User: The target is 2-oxoglutarate dehydrogenase E1 from Paenibacillus.

Target sequence: MKSITIIQPWATLIALGEKKYETRSWPTKHRGPLAIHAGKKIDKEACREHEIRKALERHGYTEDNLPTGAVVAICKLSDCLKSVDTWTDGYELEGRKLIYSPEYEFGDFTPGRFAWELADVNQLHEPIPAKGQQGLWNWEGVRV

Starting antibody Fv, numbered sequentially along each chain: VH: QVQLQESGPGLVKPSETLSLTCTVSGFSITDFGIHWVRQAPGKGLEWLGVIYSGGVTNYNTPFTSRLTISVDTSKNQFSLKLSSVTAADTAVYYCARTYRGSLDHWGQGTLVTVSS VL: EIVLTQSPDFQSVTPKEKVTITCRASQSVGYRLHWYQQKPDQSPKLLIKHADILRSGIPSRFSGSGSGTDFTLTINSLEAEDAATYYCQQDRNKPWTFGQGTKLEIK

Folding the sequences together gives this model.
């Protein structure tokens, strides 16, 4: 299964269904199953931001209890859309898809970047330890 | 550690092309954008544009006809070319790394003087 | 284009005073406003990101506040090393823009 490594809190925000898009400087043609791997690093400053802190606290998370070094969710990569414009209330992706708060606080939608649309997110009951890699990588740790 | 270093000629003649290189290390260039910012002597900061490792660029409007920003991922190098320069293009030129909209690491800057 | 207007342009300050610098945006930028310190002959240094998040390693006497159009950088007890030019920057909309700068000098 393809996996992507994401630093915290962004990986957990995806797993919780709060963050709908993963934003990257590079596009992908991959579609379908995607494992969300939480890297070892935690951006503690991001955890203190207004919308991020509120979203984490709704689910009992703080900067001190986020899972690291593990796969935390399985989802479907449904689309990869270029961010193409800005306006006073948000961002526009190609295909006239609009991004509003709090989603834009959960990512970087600067025009020219790419938003990876994530669907069917299923948080794992127990994170599965795994080493991360750069980019999209093959993860084999899933038991059926 | 994260490092950015600008290099290029310090003197450029009017009407010619200013050409600079930013060499980076200590981070994966696939995850960050590289911005160019300049500062005329005694003046404020001016954003020129950004490039991402996939080659996608965004330029400040006054510069769209004269500015080219490019990347060589095999060398961890970013380049700036500004054509048809005048004395108004005399400035210190910085490259800087973005993380979520802020410029968290800057090069030392390099002064480029446009003079006959 | 979003214009950032800082106030004051210049201030002569005494050590241990509280210093306040403002940045006003011509349109709402939400929390997408950042503060930089630039000492003479040096590169800018990020102090505060996203209006009020202090960067790791920056002294706690620096703080930021505001949202939308009105933002403030505060130095609660000025030290001599804080003499510098301060810039705000927005990344909400292209082109990215900086305020004109606020220069602090020590009396």
């Amino acid at each position: 299964m393809k996996s992507i490594t994401i630093i915290q809190p962004w990986a957990t925000l995806i797993a919780l269904g709060e963050k709908k898009y993963e934003t990257r400087s590079w596009p992908t043609k991959h579609r379908g199953p995607l494992a969300i791997h939480a890297g070892k690093k935690i951006d503690k400053e991001a955890c203190r931001e207004h919308e991020i802190r509120k979203a984490l606290e709704r689910h009992g998370y703080t900067e001190d209890n986020l899972p690291t070094g593990a796969v935390v969710a399985i989802c479907k990569l449904s689309d990869c859309l270029k961010s193409v414009d800005t306006w006073t209330d948000g961002y526009e992706l190609e295909g006239r898809k609009l991004i509003y708060s709090p989603e834009y606080e959960f990512g970087d939608f600067t025009p020219g970047r790419f938003a990876w649309e994530l669907a069917d997110v299923n948080q794992l009951h127990e994170p599965i330890p795994a080493k991360g890699q750069q980019g999209l990588w093959n993860w084999e740790g899933v038991r059926v | 550690q994260v490092q950015l270093q600008e290099s290029g000629p310090g003197l450029v003649k009017p009407s010619e092309t200013l050409s600079l290189t930013c060499t980076v290390s200590g981070f994966s260039i696939t995850d960050f954008g590289i911005h160019w910012v300049r500062q005329a002597p005694g003046k404020g900061l001016e954003w020129l544009g950004v490039i991402y490792s996939g080659g996608v660029t965004n330029y400040n409007t006054p510069f769209t006809s004269r500015l080219t920003i490019s990347v060589d991922t095999s060398k961890n190098q970013f380049s700036l070319k500004l054509s048809s320069v005048t004395a108004a293009d005399t400035a210190v030129y910085y490259c800087a790394r973005t993380y979520r909209g802020s410029l968290d690491h800057w090069g030392q800057g390099t002064l480029v003087t446009v003079s006959s | 284009e979003i214009v950032l207007t800082q106030s004051p342009d210049f201030q002569s300050v005494t050590p241990k005073e509280k210093v306040t610098i403002t940045c006003r945006a011509s349109q709402s930028v939400g929390y997408r406003l950042h503060w930089y310190q630039q000492k003479p002959d040096q590169s800018p240094k990020l102090l505060i990101k996203h209006a009020d998040i202090l960067r790791s390693g920056i002294p706690s006497r620096f703080s930021g506040s505001g949202s939308g159009t009105d933002f403030t950088l505060t130095i609660n007890s000025l030290e001599a090393e804080d003499a510098a030019t301060y810039y705000c920057q927005q990344d909400r909309n292209k082109p990215w823009t900086f305020g004109q700068g606020t220069k602090l000098e020590i009396k």

Reply: Every structure and effect here is computed, and none is confirmed by experiment.

User: What do light-chain Ile53Trp and Ser56Trp do?

Reply: In CDR-L2, Ile53 rests against target Glu45, Arg48 and Glu49, while Ser56's backbone hydrogen-bonds to Glu45. The variant is predicted to bind far worse, with no reliable placement on the target. Two tryptophans may be too bulky here.

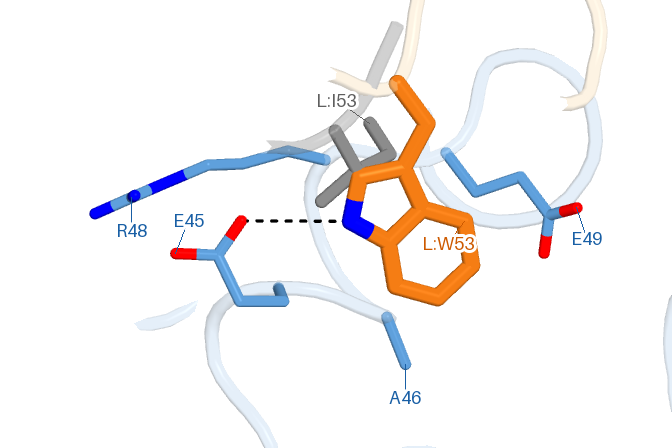
Light-chain Ile53Trp, old side chain gray and new orange, with target Glu45, Arg48 and Glu49 in blue. In every panel, a dashed line is a polar contact in that particular model; some don't hold up in repeat predictions, and the text doesn't count them.

User: What about heavy-chain Arg100Met with light-chain Arg32Phe?

Reply: Arg100 in CDR-H3 touches target Trp10, salt-bridges Glu49 and hydrogen-bonds to Glu105's backbone. Arg32 in CDR-L1 grazes target Tyr91 and Tyr104. This is a far poorer predicted binder, with no dependable pose. Methionine cannot supply arginine's polar contacts, though either change could be responsible.

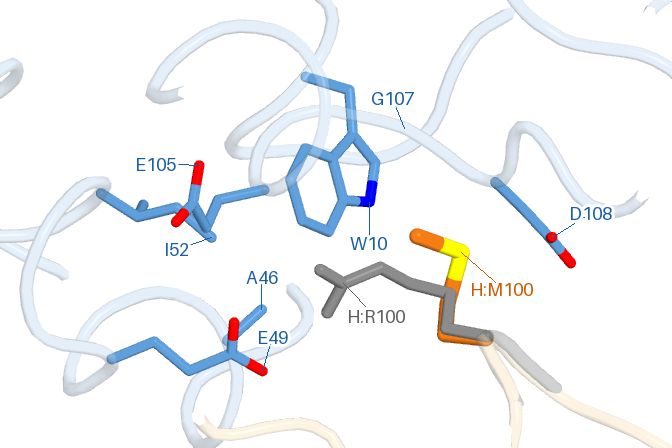
Heavy-chain Arg100Met overlaid on the parent's pose, with target Trp10, Glu49 and Glu105.

User: And heavy-chain Ser53Ile with light-chain Ile53Val?

Reply: The CDR-H2 serine brushes target Ser25, and the light-chain isoleucine lies against target Glu45, Arg48 and Glu49. The variant is predicted to bind better and becomes the parent. Valine keeps those three neighbors, the new isoleucine finds no lasting partner, and heavy-chain Tyr99 loses its hydrogen bond to target Asp43. These contacts do not explain the gain.

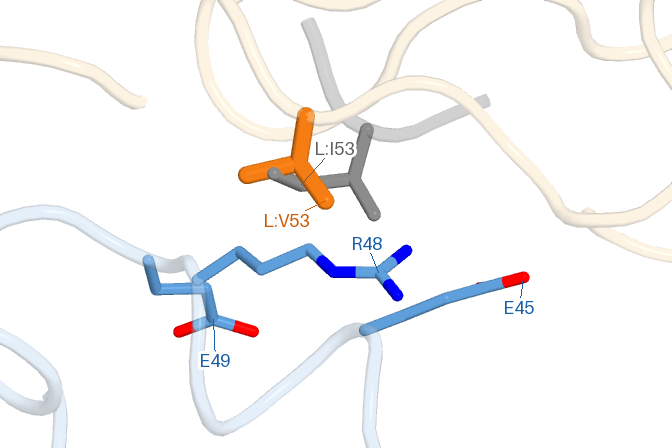
Light-chain Ile53Val beside target Glu45, Arg48 and Glu49.

User: How about heavy-chain Ile53Asn and light-chain Val53Asn?

Reply: Only the valine has steady contacts, with target Glu45, Arg48 and Glu49. Predicted binding is about unchanged, so the parent stays. The light-chain asparagine hydrogen-bonds to all three, and the heavy-chain one skims target Pro111 and Gly112. Heavy-chain Arg100 loses its salt bridge, perhaps offsetting the new bonds.

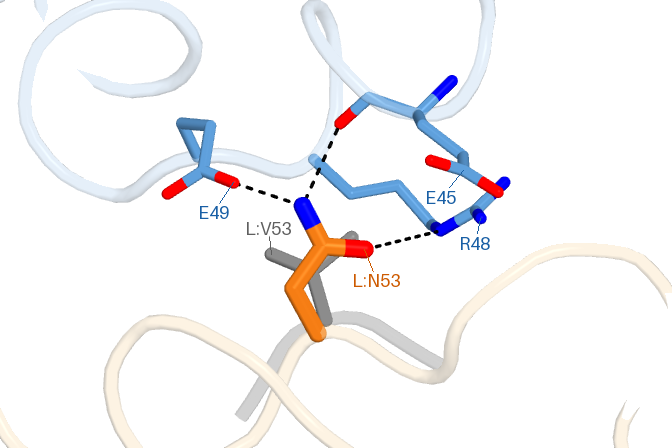
Light-chain Val53Asn with target Glu45, Arg48 and Glu49.

User: What follows from heavy-chain Arg100Asn and light-chain Asn93His?

Reply: Arg100 engages target Trp10, Glu49 and the backbones of Glu105 and Gly107, while Asn93 in CDR-L3 grazes target Thr88. The pair is predicted to destabilize the complex greatly. The pose shifts, with His93 against target Trp87 and Asn100 only brushing target Trp10 and Asp108. Asparagine probably lacks the reach and charge to replace arginine.

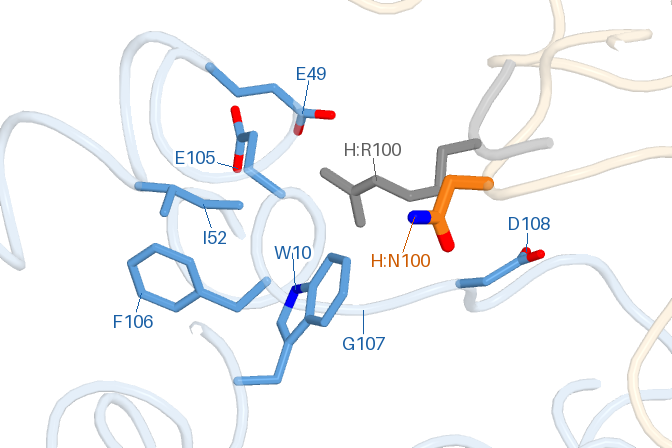
Heavy-chain Arg100Asn with target Trp10, Glu49, Glu105 and Gly107.

User: And heavy-chain Arg100Tyr with light-chain Arg55Tyr?

Reply: Arg100 holds that same network, whereas Arg55 in CDR-L2 hardly reaches target Glu45. The variant is expected to be a much weaker binder, and its position is uncertain. A neutral ring likely suits the acidic site around Arg100 poorly, although the second change may contribute.

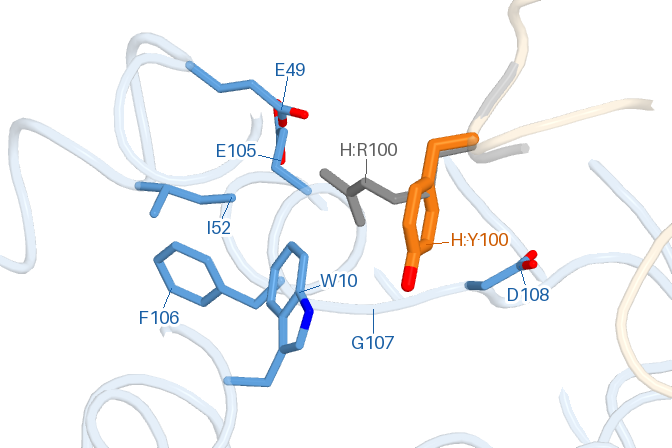
Heavy-chain Arg100Tyr overlaid on the parent's pose, with target Trp10, Glu49 and Glu105.

User: What about heavy-chain Thr98Glu and light-chain Arg32Lys?

Reply: Thr98 in CDR-H3 has no consistent target contact, and Arg32 leans on target Tyr104. This is a better predicted binder, and both changes carry forward. Lysine still meets Tyr104 and glutamate gains no partner, so the contacts leave the improvement unexplained.

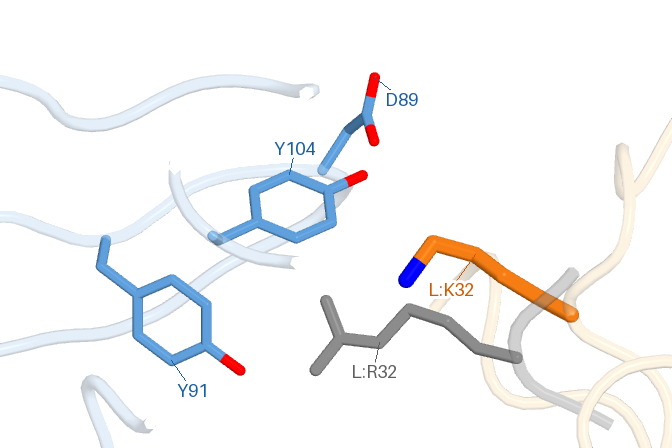
Light-chain Arg32Lys near target Asp89, Tyr91 and Tyr104.

User: What does heavy-chain Val56Leu do alone?

Reply: Val56 in CDR-H2 sits against target Pro111. The change is predicted to stabilize the complex and joins the parent. Leucine reaches target Asp85 as well as Pro111, and light-chain Lys94 gains a hydrogen bond to target Thr86. The longer side chain plausibly covers this surface more fully.

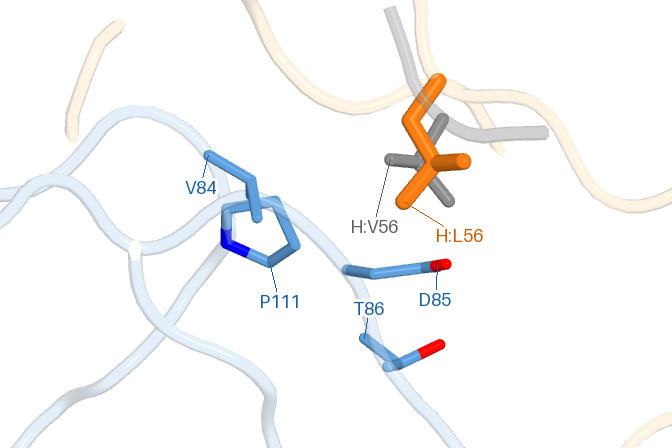
Heavy-chain Val56Leu with target Asp85, Thr86 and Pro111.

User: How about light-chain Val53Asp and Ser56Tyr?

Reply: Val53 contacts target Glu45, Arg48 and Glu49, and Ser56 hydrogen-bonds to Glu45 through backbone and side chain. The variant is predicted to bind far worse. Aspartate salt-bridges target Arg48, but tyrosine makes no lasting contact. Losing serine's bonds and placing an acid beside two glutamates may outweigh that bridge.

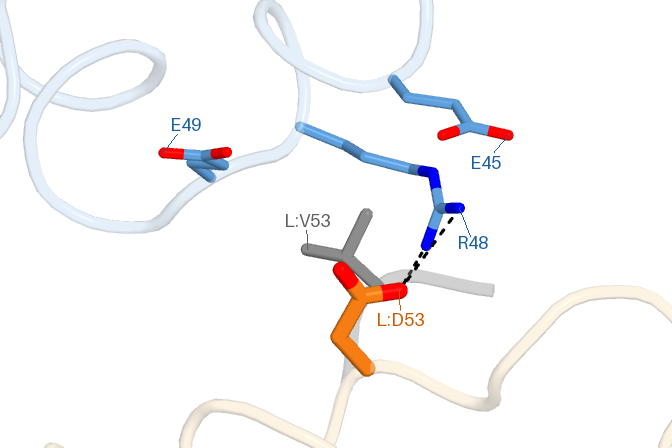
Light-chain Val53Asp beside target Glu45, Arg48 and Glu49.

User: And light-chain Lys32Arg with Lys94Arg?

Reply: Lys32 lightly touches target Asp89 and Tyr104, while Lys94 in CDR-L3 hydrogen-bonds to target Thr86. The result is a poorer predicted binder. Yet Arg32 hydrogen-bonds to Tyr104, and Arg94 bonds to Thr86 and salt-bridges target Asp85. Heavy-chain Tyr52 loses its contact with target Thr86, but the contacts give no clear explanation.

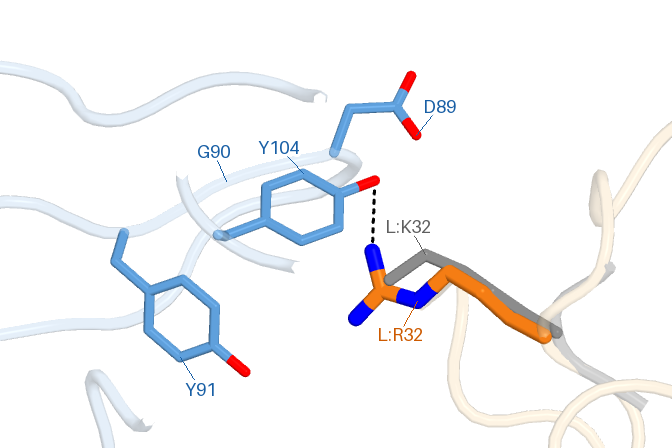
Light-chain Lys32Arg near target Asp89, Tyr91 and Tyr104.

User: What happens with heavy-chain Tyr99Gln and light-chain His50Arg?

Reply: Tyr99 in CDR-H3 grazes target Trp10 and Asp108, and His50 in CDR-L2 touches and hydrogen-bonds to target Glu49. A weaker binder is expected. Arginine salt-bridges Glu49, glutamine has no steady partner, and light-chain Val53 loses target Arg48. The arginine may disturb nearby packing, or the tyrosine may help shape its loop.

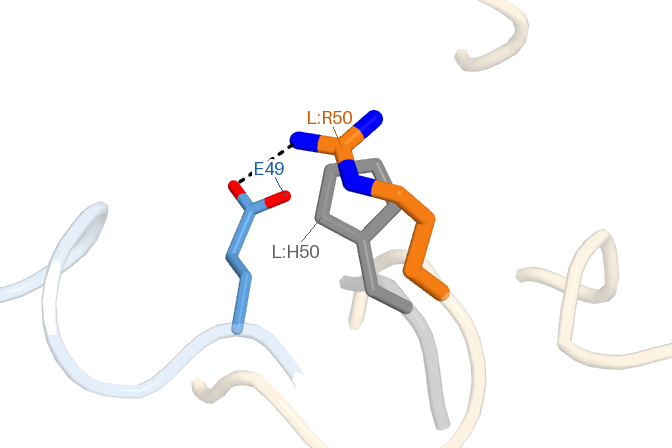
Light-chain His50Arg with target Glu49.

User: What about heavy-chain Arg100Gln alone?

Reply: Arg100 salt-bridges target Glu49, rests on Asp108 and bonds to the Glu105 and Gly107 backbones. The variant is predicted to bind worse. Glutamine keeps only the Gly107 bond, while light-chain Lys49 picks up a salt bridge to target Glu49. This isolated change suggests that arginine's charge and reach matter.

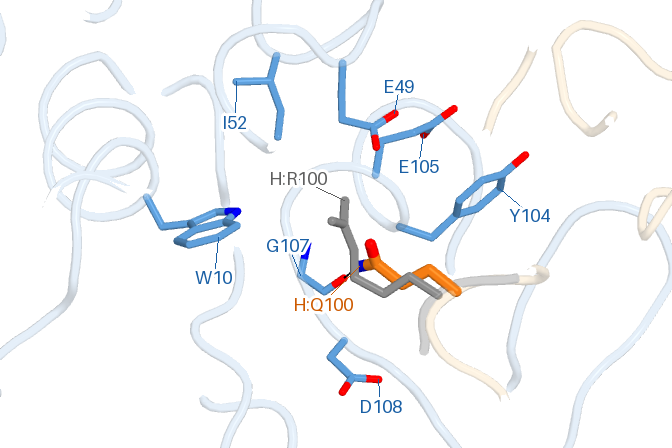
Heavy-chain Arg100Gln with target Glu49, Glu105, Gly107 and Asp108.

User: And light-chain Leu54Arg?

Reply: Leu54 in CDR-L2 only skims target Glu45. The variant is predicted to bind about equally well, and the parent stays. Arginine also just skims Glu45, probably too loosely for its charge to help.

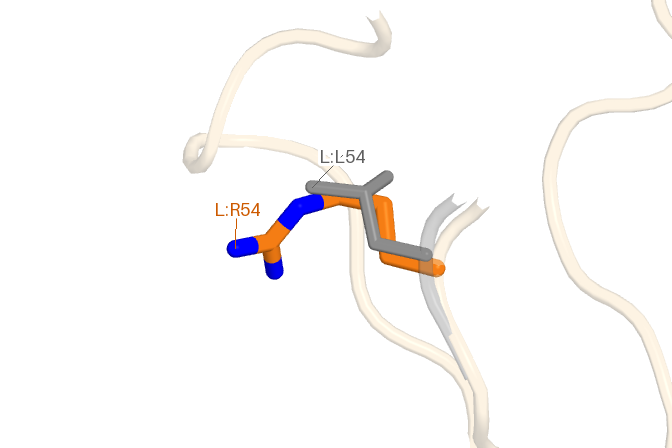
Light-chain Leu54Arg, with no target residue near enough to draw.

User: How does heavy-chain Leu56Ala fare?

Reply: Leu56 lies against target Asp85 and Pro111. Predicted binding is about the same, and leucine is retained. Alanine merely brushes target Val84 and Asp85, so coverage alone cannot explain leucine's advantage over valine. Perhaps valine's branching near the backbone is less suitable here.

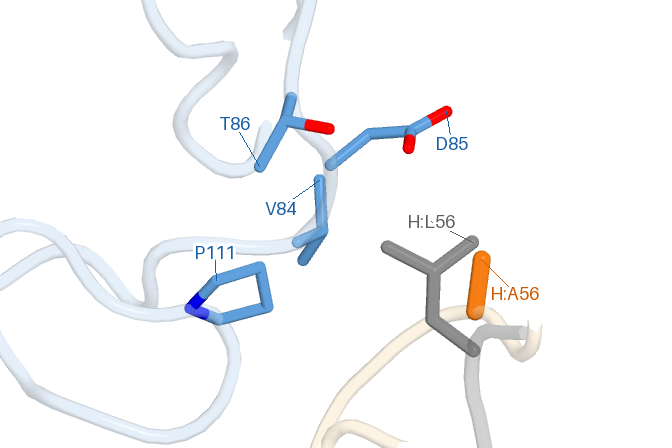
Heavy-chain Leu56Ala with target Val84, Asp85 and Pro111.

User: What about light-chain Lys49Asn and Val53Ile?

Reply: Framework Lys49 touches and salt-bridges target Glu45, while Val53 meets target Glu45, Arg48 and Glu49. The pair is predicted to destabilize the complex severely. Asparagine has no steady contact and isoleucine loses Glu49. The missing lysine bridge is a plausible cause, even though light-chain Arg55 forms its own with Glu45, but neither change is isolated.

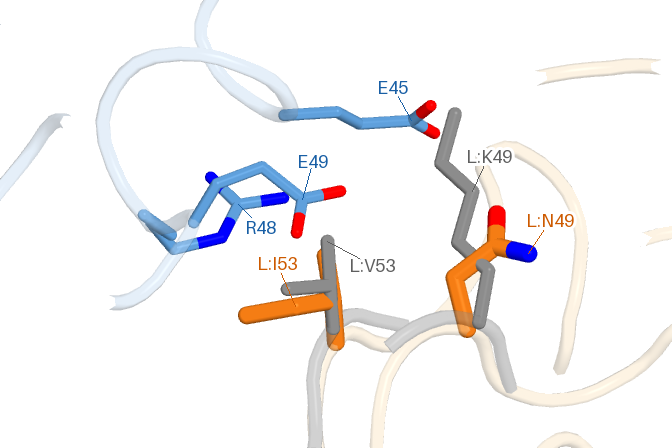
Light-chain Val53Ile and Lys49Asn with target Glu45, Arg48 and Glu49.

User: And heavy-chain Asn58Arg with Arg100Asp?

Reply: Asn58 in CDR-H2 grazes target Thr86, and Arg100 engages target Glu49, Glu105, Gly107 and Asp108. This is a far poorer predicted binder, without a trustworthy pose. The acidic site probably repels aspartate, while the part played by Asn58Arg is unknown.

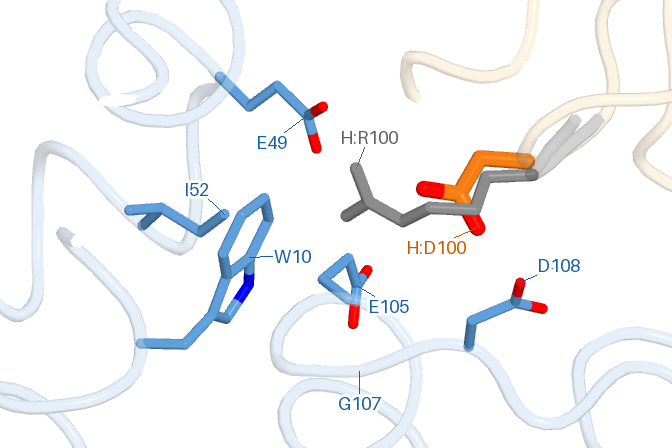
Heavy-chain Arg100Asp overlaid on the parent's pose, with target Glu49, Glu105 and Asp108.

User: Which design is best overall?

Reply: It carries heavy-chain Ser53Ile, Val56Leu and Thr98Glu with light-chain Arg32Lys and Ile53Val. It is predicted to bind far better than the start, with a confidently modelled interface.

Final sequence: VH: QVQLQESGPGLVKPSETLSLTCTVSGFSITDFGIHWVRQAPGKGLEWLGVIYIGGLTNYNTPFTSRLTISVDTSKNQFSLKLSSVTAADTAVYYCAREYRGSLDHWGQGTLVTVSS VL: EIVLTQSPDFQSVTPKEKVTITCRASQSVGYKLHWYQQKPDQSPKLLIKHADVLRSGIPSRFSGSGSGTDFTLTINSLEAEDAATYYCQQDRNKPWTFGQGTKLEIK

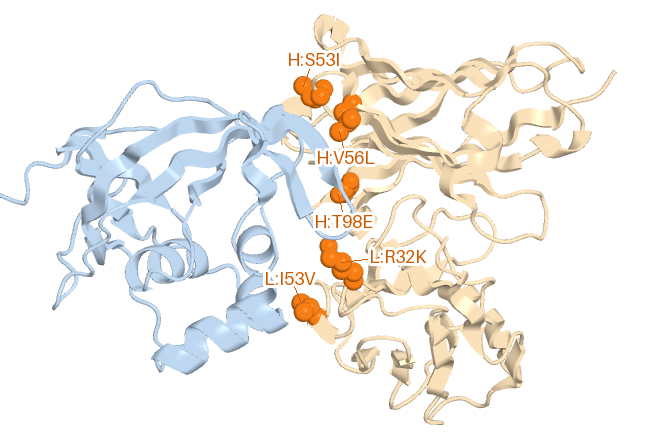
The final complex, with the target pale blue, the binder pale orange and side chains differing from the start as orange spheres.

User: What does this target want from a binder?

Reply: The predictions favor well-placed positive charges and hydrogen-bond donors against its acidic surface. The clearest case is heavy-chain Arg100, spanning target Glu49 and the Glu105 and Gly107 backbones. Every variant replacing it is a poorer predicted binder.

Around target Glu45, Arg48 and Glu49, they favor light-chain Lys49 for a salt bridge, His50 and Ser56 for hydrogen bonds, and a compact, uncharged residue at 53, though this evidence comes from paired changes. Near target Pro111, heavy-chain Tyr52 supplies aromatic packing, and position 56 accepts leucine or alanine. The modelled interface also pairs heavy-chain Asp31 with target Arg113, and light-chain Tyr31, Arg92 and Lys94 with target His50, Asp89 and Thr86, respectively.

The predictions argue against combining bulk or negative charge at light-chain 53 with an aromatic residue at light-chain 56. They also caution against adding salt bridges for their own sake, since several variants gain one and are still predicted to bind worse.